# Reading a minibinder's interface with GspL, swap by swap

The target, from the type II secretion system protein GspL of Gammaproteobacteria: MSSILEIFFPLCAADPIHWQRRTPDVEHGIWSDVANEQLQQWLQTDAIRLYIPGEWISVWQVELPDVARKQIPTILPALLEEELNQDIDELHFAPLKIDQQLATVAVIHQQHMRNIAQWLQANGITRATVAPD

The starting design, a 92-residue minibinder: GHALREARERLQALLRLGDEFAGSPDRPAYKEELRSVIREYKRAYKEDTGKPLRVRPVPYRPSRGSSFRERRRRAARQFRLFFDFDLDQLLQ

Backbone model:
């Protein structure tokens, strides 16, 4: 059973990034540009979970056409297009749950996704689960 | 009805062709056709069932200006975003 390092992105860029680890005792702190040796060890061994501000996303419930499950991500942008005020080519669509023919979908601007990817790369993180909080 | 069946079949046929357009210069045209076919499907669905295809927001409350303690507590919520694309490709 691997431990989990949780990292929390702030809504306001001036606020610090926080981290938390729950095993065996709960520890937490502020992410610093200067590498903490313990954090570097955890980055190599832990599952990495990144929480992003919920303000960056909207959540939608979408009734699905009768199509193969693998095709659902392909059709989500067009299904949602008329209800969104943003250019769907600039959005990322993440199916969170599919229940029969009803999908729960998170929508987030691609710029946020690129910023997340850049931060992960700058910190040498090649794998992470990203979720809103 | 007949129109909904035809719209569904057109959508399914177009989706079967999707792999041919990955990385293709024709991908923008494929995407525009997909948008058109889905709009037609939504129209036919409403005509056939009497109700629009359901697309509606889910209420959830982002915590504006939340302290780290509050965000920590909320981190147990059920939502997950899982990135389906290569992070290196995104940065290039």
């Amino acid at each position: 059973m691997s431990s989990i390092l949780e990292i929390f992105f702030p809504l306001c860029a001036a606020d610090p990034i926080h981290w938390q680890r729950r095993t065996p005792d709960v520890e937490h702190g502020i992410w610093s540009d200067v590498a903490n040796e313990q954090l570097q060890q955890w980055l190599q061994t832990d599952a990495i979970r990144l929480y992003i501000p919920g303000e960056w996303i909207s959540v939608w419930q979408v009734e699905l056409p009768d199509v193969a499950r693998k095709q659902i991500p392909t059709i989500l942008p067009a299904l949602l297009e008329e209800e969104l005020n943003q250019d769907i080519d600039e959005l990322h669509f993440a199916p969170l749950k599919i229940d029969q023919q009803l999908a729960t979908v998170a929508v987030i601007h691609q710029q946020h996704m690129r910023n997340i990817a850049q931060w992960l790369q700058a910190n040498g993180i090649t794998r992470a689960t990203v979720a809103p909080d | 009805g007949h129109a909904l069946r035809e719209a569904r079949e057109r959508l399914q046929a177009l989706l079967r062709l999707g792999d041919e357009f990955a990385g293709s210069p024709d991908r923008p045209a494929y995407k525009e056709e997909l948008r058109s076919v889905i709009r037609e499907y939504k129209r036919a669905y409403k005509e056939d069932t009497g109700k629009p295809l359901r697309v509606r927001p889910v209420p959830y409350r982002p915590s504006r200006g939340s302290s780290f303690r509050e965000r920590r507590r909320r981190a147990a919520r059920q939502f997950r975003l899982f990135f389906d694309f290569d992070l290196d490709q995104l940065l290039q």

The site is extended. The binder's first two helices lie against the target from Pro65 to Asp89, and its first strand pairs with target Val59 to Glu63. Its third helix sits by target Phe8 and Asp133, and its tail reaches target Met113, Ala117 and Val130.

All structures and binding outcomes here come from computation, not measurement. Each variant is built on the working design, the best so far. Residues belong to the binder unless marked as the target's.

## 1. Pro57, Arg74 and Leu91

Does the variant with phenylalanine in place of each of Pro57, Arg74 and Leu91 gain or lose affinity?

Neither; predicted affinity is conserved. Phe57 still rests on target Trp60, and Phe91 on target Ala117 and Gln121. Position 74 gives up its salt bridge and hydrogen bond to target Asp133 at no evident net cost. Only improvements are carried forward, so the starting design stays.

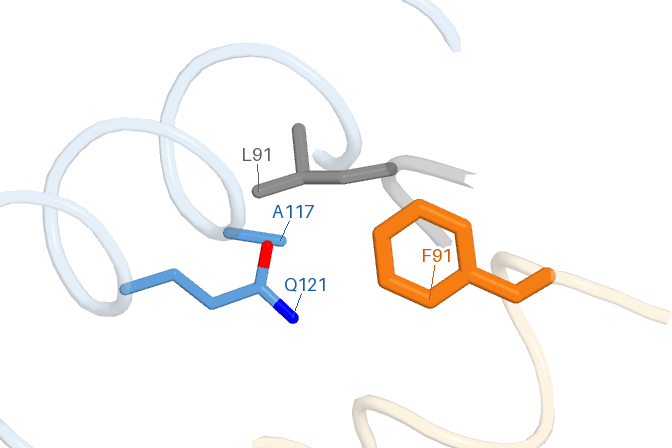
Phenylalanine (orange) in place of Leu91 (gray, old binder laid onto the new pose), near target Ala117 and Gln121 (blue). In every panel, a dashed line is a polar contact in that particular model; the text goes by what most predictions agree on, which may be fewer bonds.

## 2. Val55, Phe82 and Leu91

Are glutamate in place of Val55, methionine in place of Phe82 and arginine in place of Leu91 a help, a hindrance or neither?

Neither, by prediction. Glu55 keeps its strand's contact with target Val62 but brings a like charge near target Glu83. Met82 additionally reaches target Arg49, while Arg91 lets go of the target.

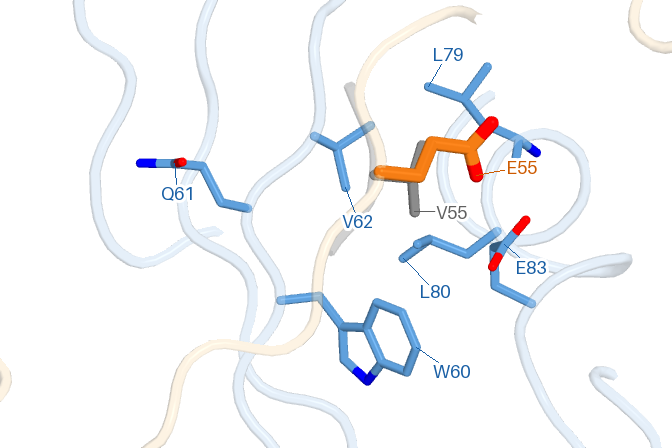
Glutamate in place of Val55, near target Val62, Leu80 and Glu83.

## 3. Pro57, Ser63 and Arg80

Is binding worse with leucine in place of Pro57, aspartate in place of Ser63 and lysine in place of Arg80?

No, predicted binding is comparable. Leucine lies against target Trp60 as proline does, and the two loop positions have little or no target contact before or after.

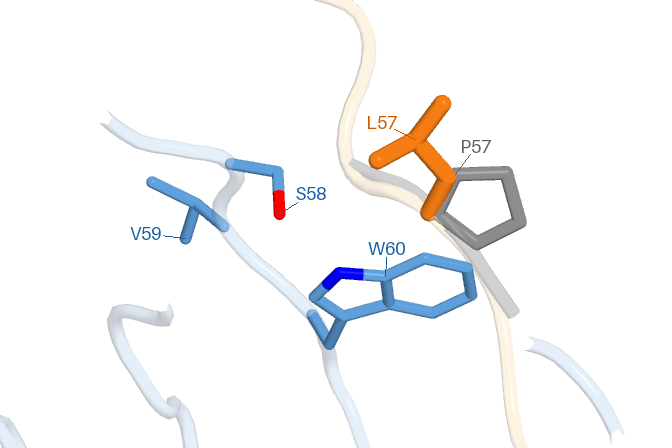
Leucine in place of Pro57, beside target Trp60.

## 4. Pro62, Arg72 and Leu91

Does affinity rise or fall with arginine in place of Pro62, valine in place of Arg72 and tyrosine in place of Leu91?

Neither; computed affinity holds. Val72 still touches target Phe8 and Gln20 but loses the hydrogen bond to the latter. Arg62 loses target Glu55, and Tyr91 disengages. Meanwhile, the tail gains backbone hydrogen bonds to target Ala128 and Thr126.

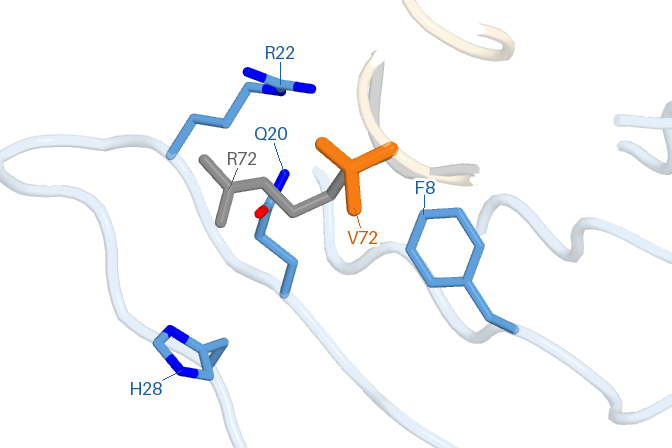
Valine in place of Arg72, near target Phe8 and Gln20.

## 5. Leu11, Arg35 and Arg56

What is your verdict on phenylalanine in place of Leu11 with methionine in place of both Arg35 and Arg56: help, hindrance or neither?

A predicted hindrance. In the second helix, Met35 stays against the target but forfeits salt bridges to target Glu81 and Asp89. Phe11 adds contact with target Ile75, and Met56 preserves the strand pairing. The lost charge is a plausible cause, though it is not tested alone.

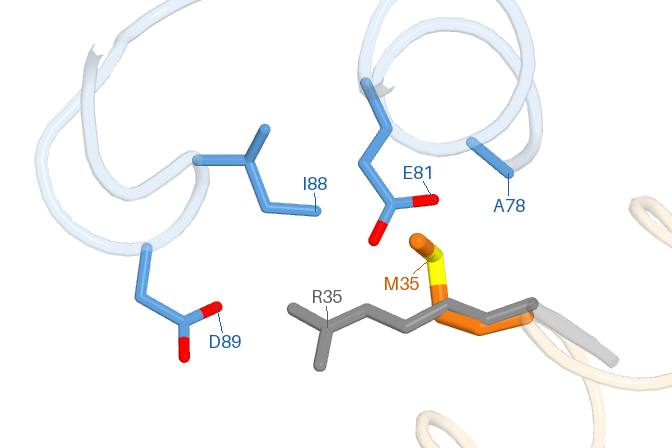
Methionine in place of Arg35, near target Glu81, Ile88 and Asp89.

## 6. Ala76

Is the variant with glutamate in place of Ala76 worse at binding than the working design?

No, they are predicted to be comparable. This third-helix alanine has no lasting contact. Glutamate forms a salt bridge with target Arg22 but also approaches target Glu6, so attraction and repulsion may cancel.

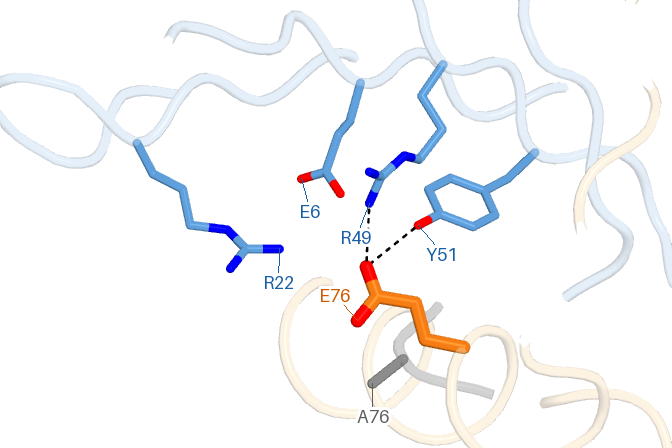
Glutamate in place of Ala76, near target Glu6 and Arg22.

## 7. Phe85

Does alanine in place of Phe85 gain or lose affinity?

Neither; modelled affinity is conserved. In the second strand, phenylalanine leans on target Met113, whereas alanine meets target Val130. The aromatic ring appears dispensable.

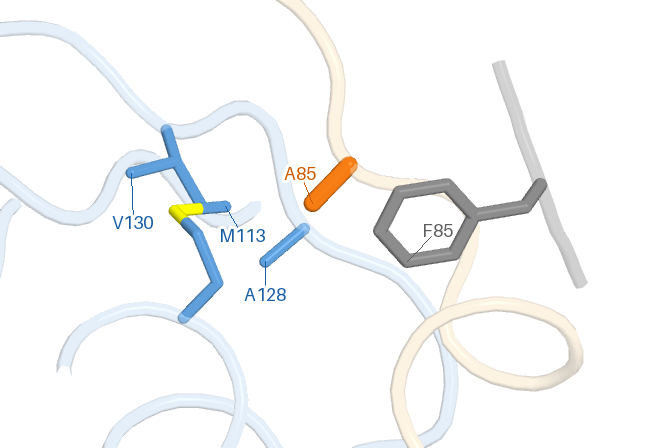
Alanine in place of Phe85, old binder overlaid, near target Met113 and Val130.

## 8. Lys42

Is asparagine in place of Lys42 a help, a hindrance or neither?

A hindrance to predicted binding. From the second helix, lysine forms a salt bridge with target Glu82 and a hydrogen bond to the backbone of target Leu79. Asparagine makes neither, probably because it is shorter and uncharged. Arg35 also loses its bridge to target Glu81.

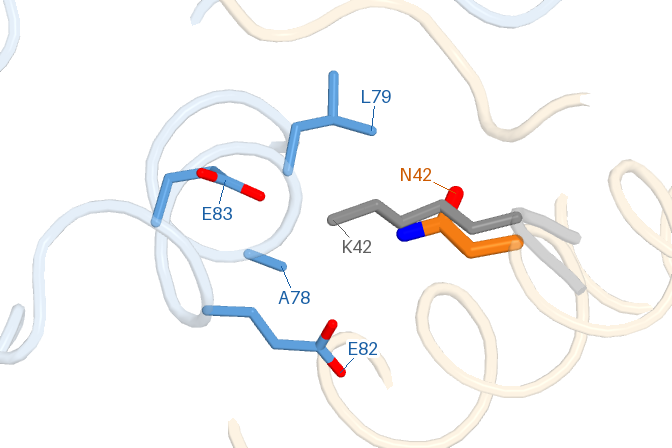
Asparagine in place of Lys42, near target Leu79 and Glu82.

## 9. Leu15, Leu53 and Leu81

Is binding worse with isoleucine in place of Leu15, alanine in place of Leu53 and valine in place of Leu81?

Yes, it is predicted to be worse. Ile15 retains target Val67, Gln71 and Ile75, but the shortened loop residues Ala53 and Val81 only graze their former partners, target Glu63 and Pro132. Looser packing may be responsible, though no single swap can be blamed.

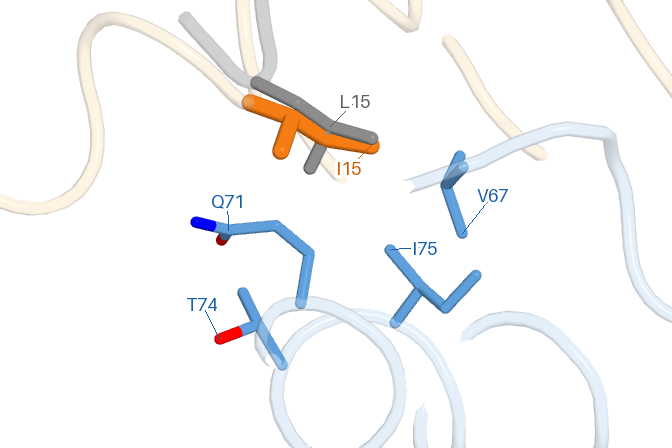
Isoleucine in place of Leu15, near target Val67, Gln71 and Ile75.

## 10. Asp88

Does affinity rise or fall with glutamate in place of Asp88?

Neither; predicted affinity is much the same. This fourth-helix position keeps its charge and has no stable target contact with either side chain.

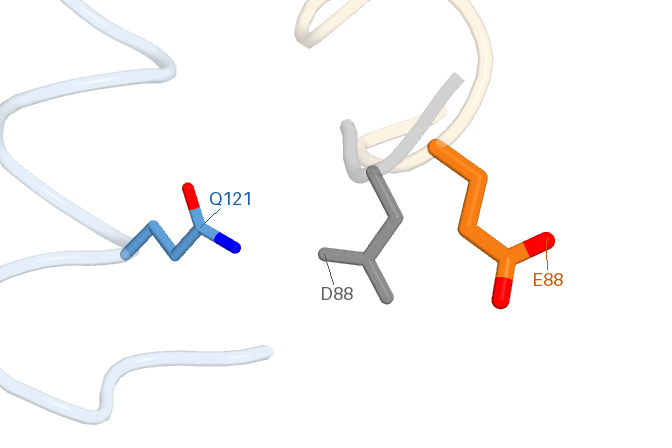
Glutamate in place of Asp88, shown with target Gln121.

## 11. Lys42, Arg71 and Arg74

Do arginine in place of Lys42, serine in place of Arg71 and aspartate in place of Arg74 help, hinder or do neither?

Neither, as modelled. Arg42 keeps the hydrogen bond to target Leu79 and shifts its salt bridge to target Glu83, suggesting that either long, positive side chain serves. Positions 71 and 74 lose their contacts, including bridges to target Asp133, while Arg69 picks up target Gln20 and Val26.

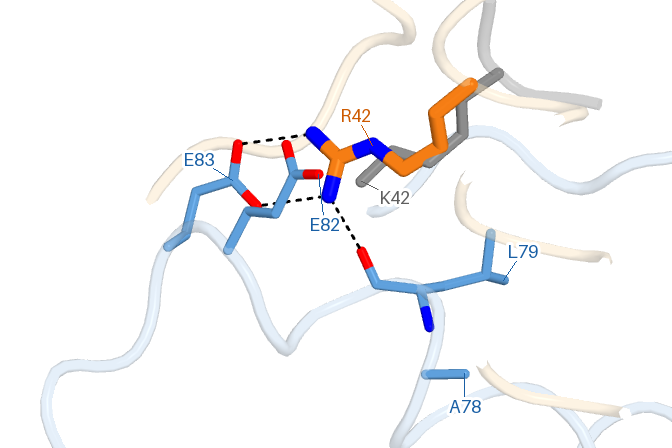
Arginine in place of Lys42, near target Leu79, Glu82 and Glu83.

## 12. Arg72

Does lysine in place of Arg72 make binding worse?

No, computed binding is comparable. Lysine reproduces arginine's packing against target Phe8 and Gln20, along with the hydrogen bond to that glutamine.

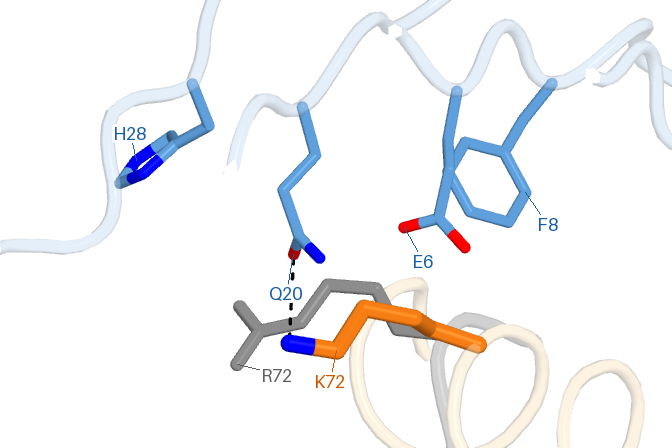
Lysine in place of Arg72, near target Phe8 and Gln20.

## 13. Ile38, Val58 and Gln89

Is affinity gained or lost with methionine in place of Ile38, isoleucine in place of Val58 and glutamate in place of Gln89?

Neither; it is predicted to hold. Met38 covers the same nonpolar patch of target Ile75, Ala78 and Leu79, adding target Pro65. Ile58 keeps the backbone pairing with target Val59, and position 89 remains unengaged.

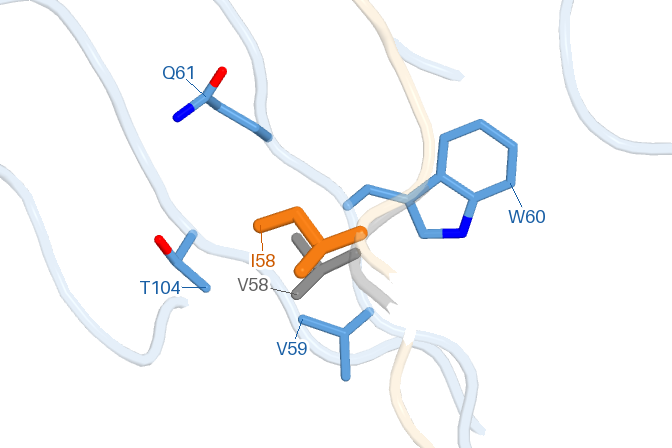
Isoleucine in place of Val58, near target Val59, Trp60 and Gln61.

## 14. Leu15, Arg35 and Ala75

What is your verdict on glutamine in place of Leu15, alanine in place of Arg35 and phenylalanine in place of Ala75?

A predicted hindrance. Polar Gln15 loses target Val67 and Ile75, Ala35 cannot form arginine's salt bridges, and bulky Phe75 fails to keep alanine's packing against target Phe8 and Tyr51. Any of these losses could contribute.

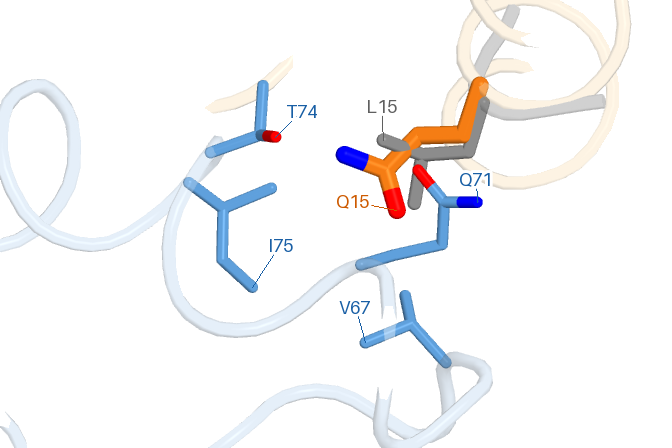
Glutamine in place of Leu15, near target Val67, Gln71 and Ile75.

## 15. Leu15, Tyr60 and Arg64

Is binding worse with lysine in place of both Leu15 and Tyr60, and histidine in place of Arg64?

Yes, modelled binding is worse. Lys15 leaves target Val67 and Ile75 and sits near the like charge of target Lys70. Lys60 trades packing for hydrogen bonds to the backbone of target Gly54 and Ile57, while position 64 has little contact to lose. Charge on these largely nonpolar surfaces is a plausible problem.

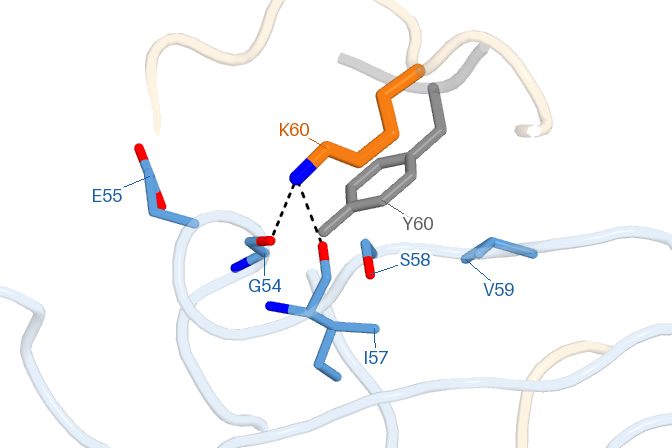
Lysine in place of Tyr60, near target Gly54, Ile57 and Val59.

## 16. Arg8, Phe85 and Leu87

Does the variant with glutamine in place of Arg8, leucine in place of Phe85 and valine in place of Leu87 gain or lose affinity?

It gains predicted affinity and becomes the working design. In the first helix, Gln8 hydrogen-bonds to the backbone of target Asp66, which arginine only brushes. Leu85 keeps target Met113 and adds target Leu120 and Val130. Val87 extends from target Ala117 to target Leu120, Gln121 and Thr126.

Both tail residues also form backbone hydrogen bonds, to target Ala128 and Thr126 respectively, so the smaller side chains may let the tail settle closer. Those bonds appear in variant 4 without a gain, however, and the credit belongs to the three swaps together.

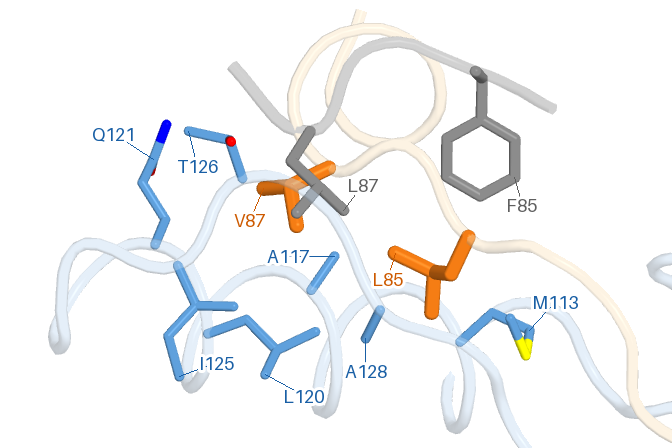
Leucine in place of Phe85 and valine in place of Leu87, old binder overlaid, near target Met113, Leu120, Thr126 and Ala128.

## 17. Tyr60

Is valine in place of Tyr60 a help, a hindrance or neither?

A predicted help, and the swap joins the working design. Valine touches target Gly54 and Val59 just as tyrosine does, so its own contacts do not explain the gain. A compact nonpolar residue may let the loop sit better: Pro62 releases the target, while Ser63 meets target Pro53 and hydrogen-bonds to the backbone of target Gly54.

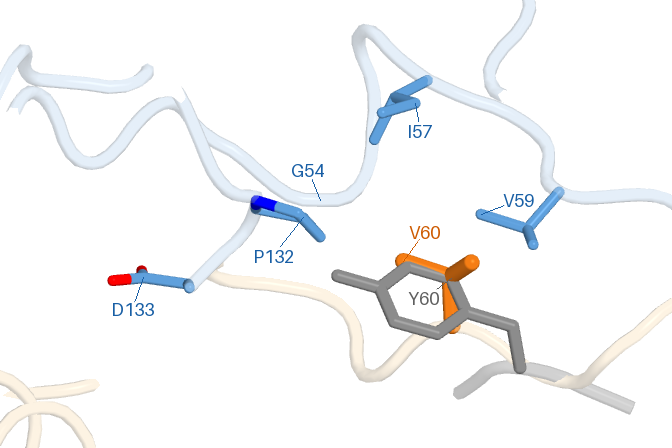
Valine in place of Tyr60, near target Gly54 and Val59.

## 18. Asp84

Is the variant with glutamate in place of Asp84 worse at binding?

No, its predicted binding is comparable, and the swap is not kept. Either acid in this second-strand position merely skims target Ala128 and Thr129.

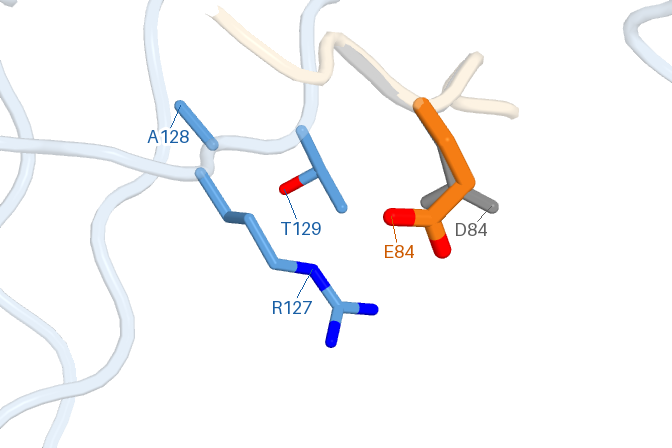
Glutamate in place of Asp84, near target Arg127, Ala128 and Thr129.

## 19. Phe68, Phe83 and Asp84

Does affinity rise or fall with tyrosine in place of both Phe68 and Phe83, and glutamate in place of Asp84?

Predicted affinity falls. Phe83 nestles among target Ala94, Leu96, Ala106, Met113 and Val130. Tyrosine gains a hydrogen bond to target His92 but loses most of that packing, perhaps because its hydroxyl suits the nonpolar pocket poorly. In the third helix, Tyr68 loses target His28. Glu84 forms a salt bridge with target Arg127 and is harmless alone, so suspicion falls on one or both tyrosines.

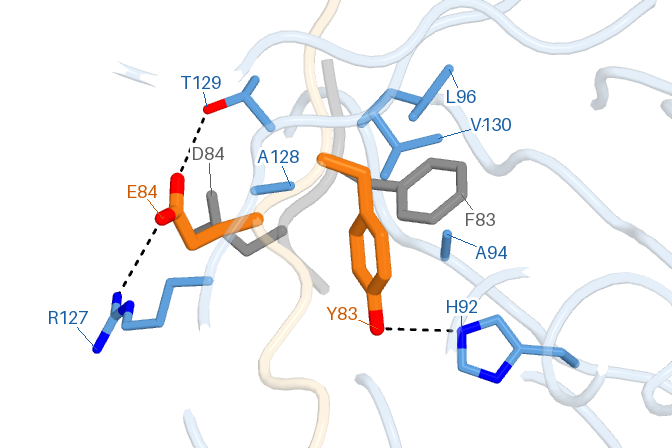
Tyrosine in place of Phe83 and glutamate in place of Asp84, near target His92, Leu96, Arg127 and Val130.

## The overall best design

The best design is variant 17, which carries Gln8, Val60, Leu85 and Val87. Its predicted binding is far better than the starting design's, and its interface is modelled with confidence.

Its sequence: GHALREAQERLQALLRLGDEFAGSPDRPAYKEELRSVIREYKRAYKEDTGKPLRVRPVPVRPSRGSSFRERRRRAARQFRLFFDLDVDQLLQ

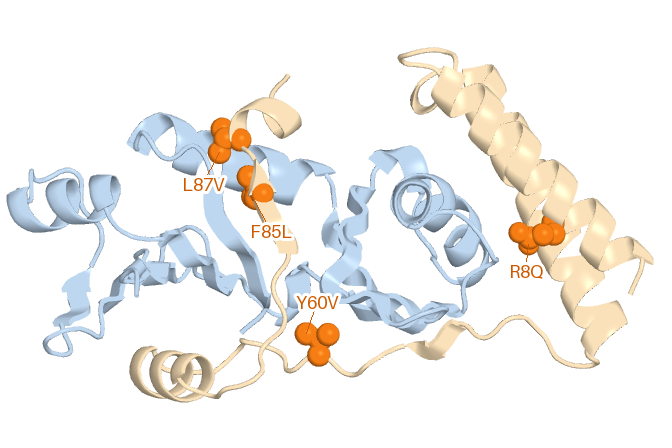
The final complex, with the target pale blue, the binder pale orange and side chains that differ from the start as orange spheres.

## What GspL wants from a binder

Along the first two helices, the predictions favor a long, positive side chain at position 42, facing target Glu82 and Glu83. They also appear to favor Arg35 by target Glu81 and Leu15 against target Val67 and Ile75, although those positions change only alongside others.

In the middle and tail, the favored design pairs its backbone with the target's strands and uses modest nonpolar side chains: valine at 60 and, as a set with Gln8, leucine at 85 and valine at 87. Phenylalanine seems to suit the nonpolar pocket around position 83. Positions 57, 72, 74 and 91 are tolerant despite touching the target.

The predictions argue against a short, neutral residue at 42 and, less directly, against removing the charge at 35, placing polar residues at 15, trimming Leu53 and Leu81, or adding hydroxyls to Phe68 and Phe83. A new salt bridge is no guarantee of better predicted binding, particularly when a like charge lies nearby.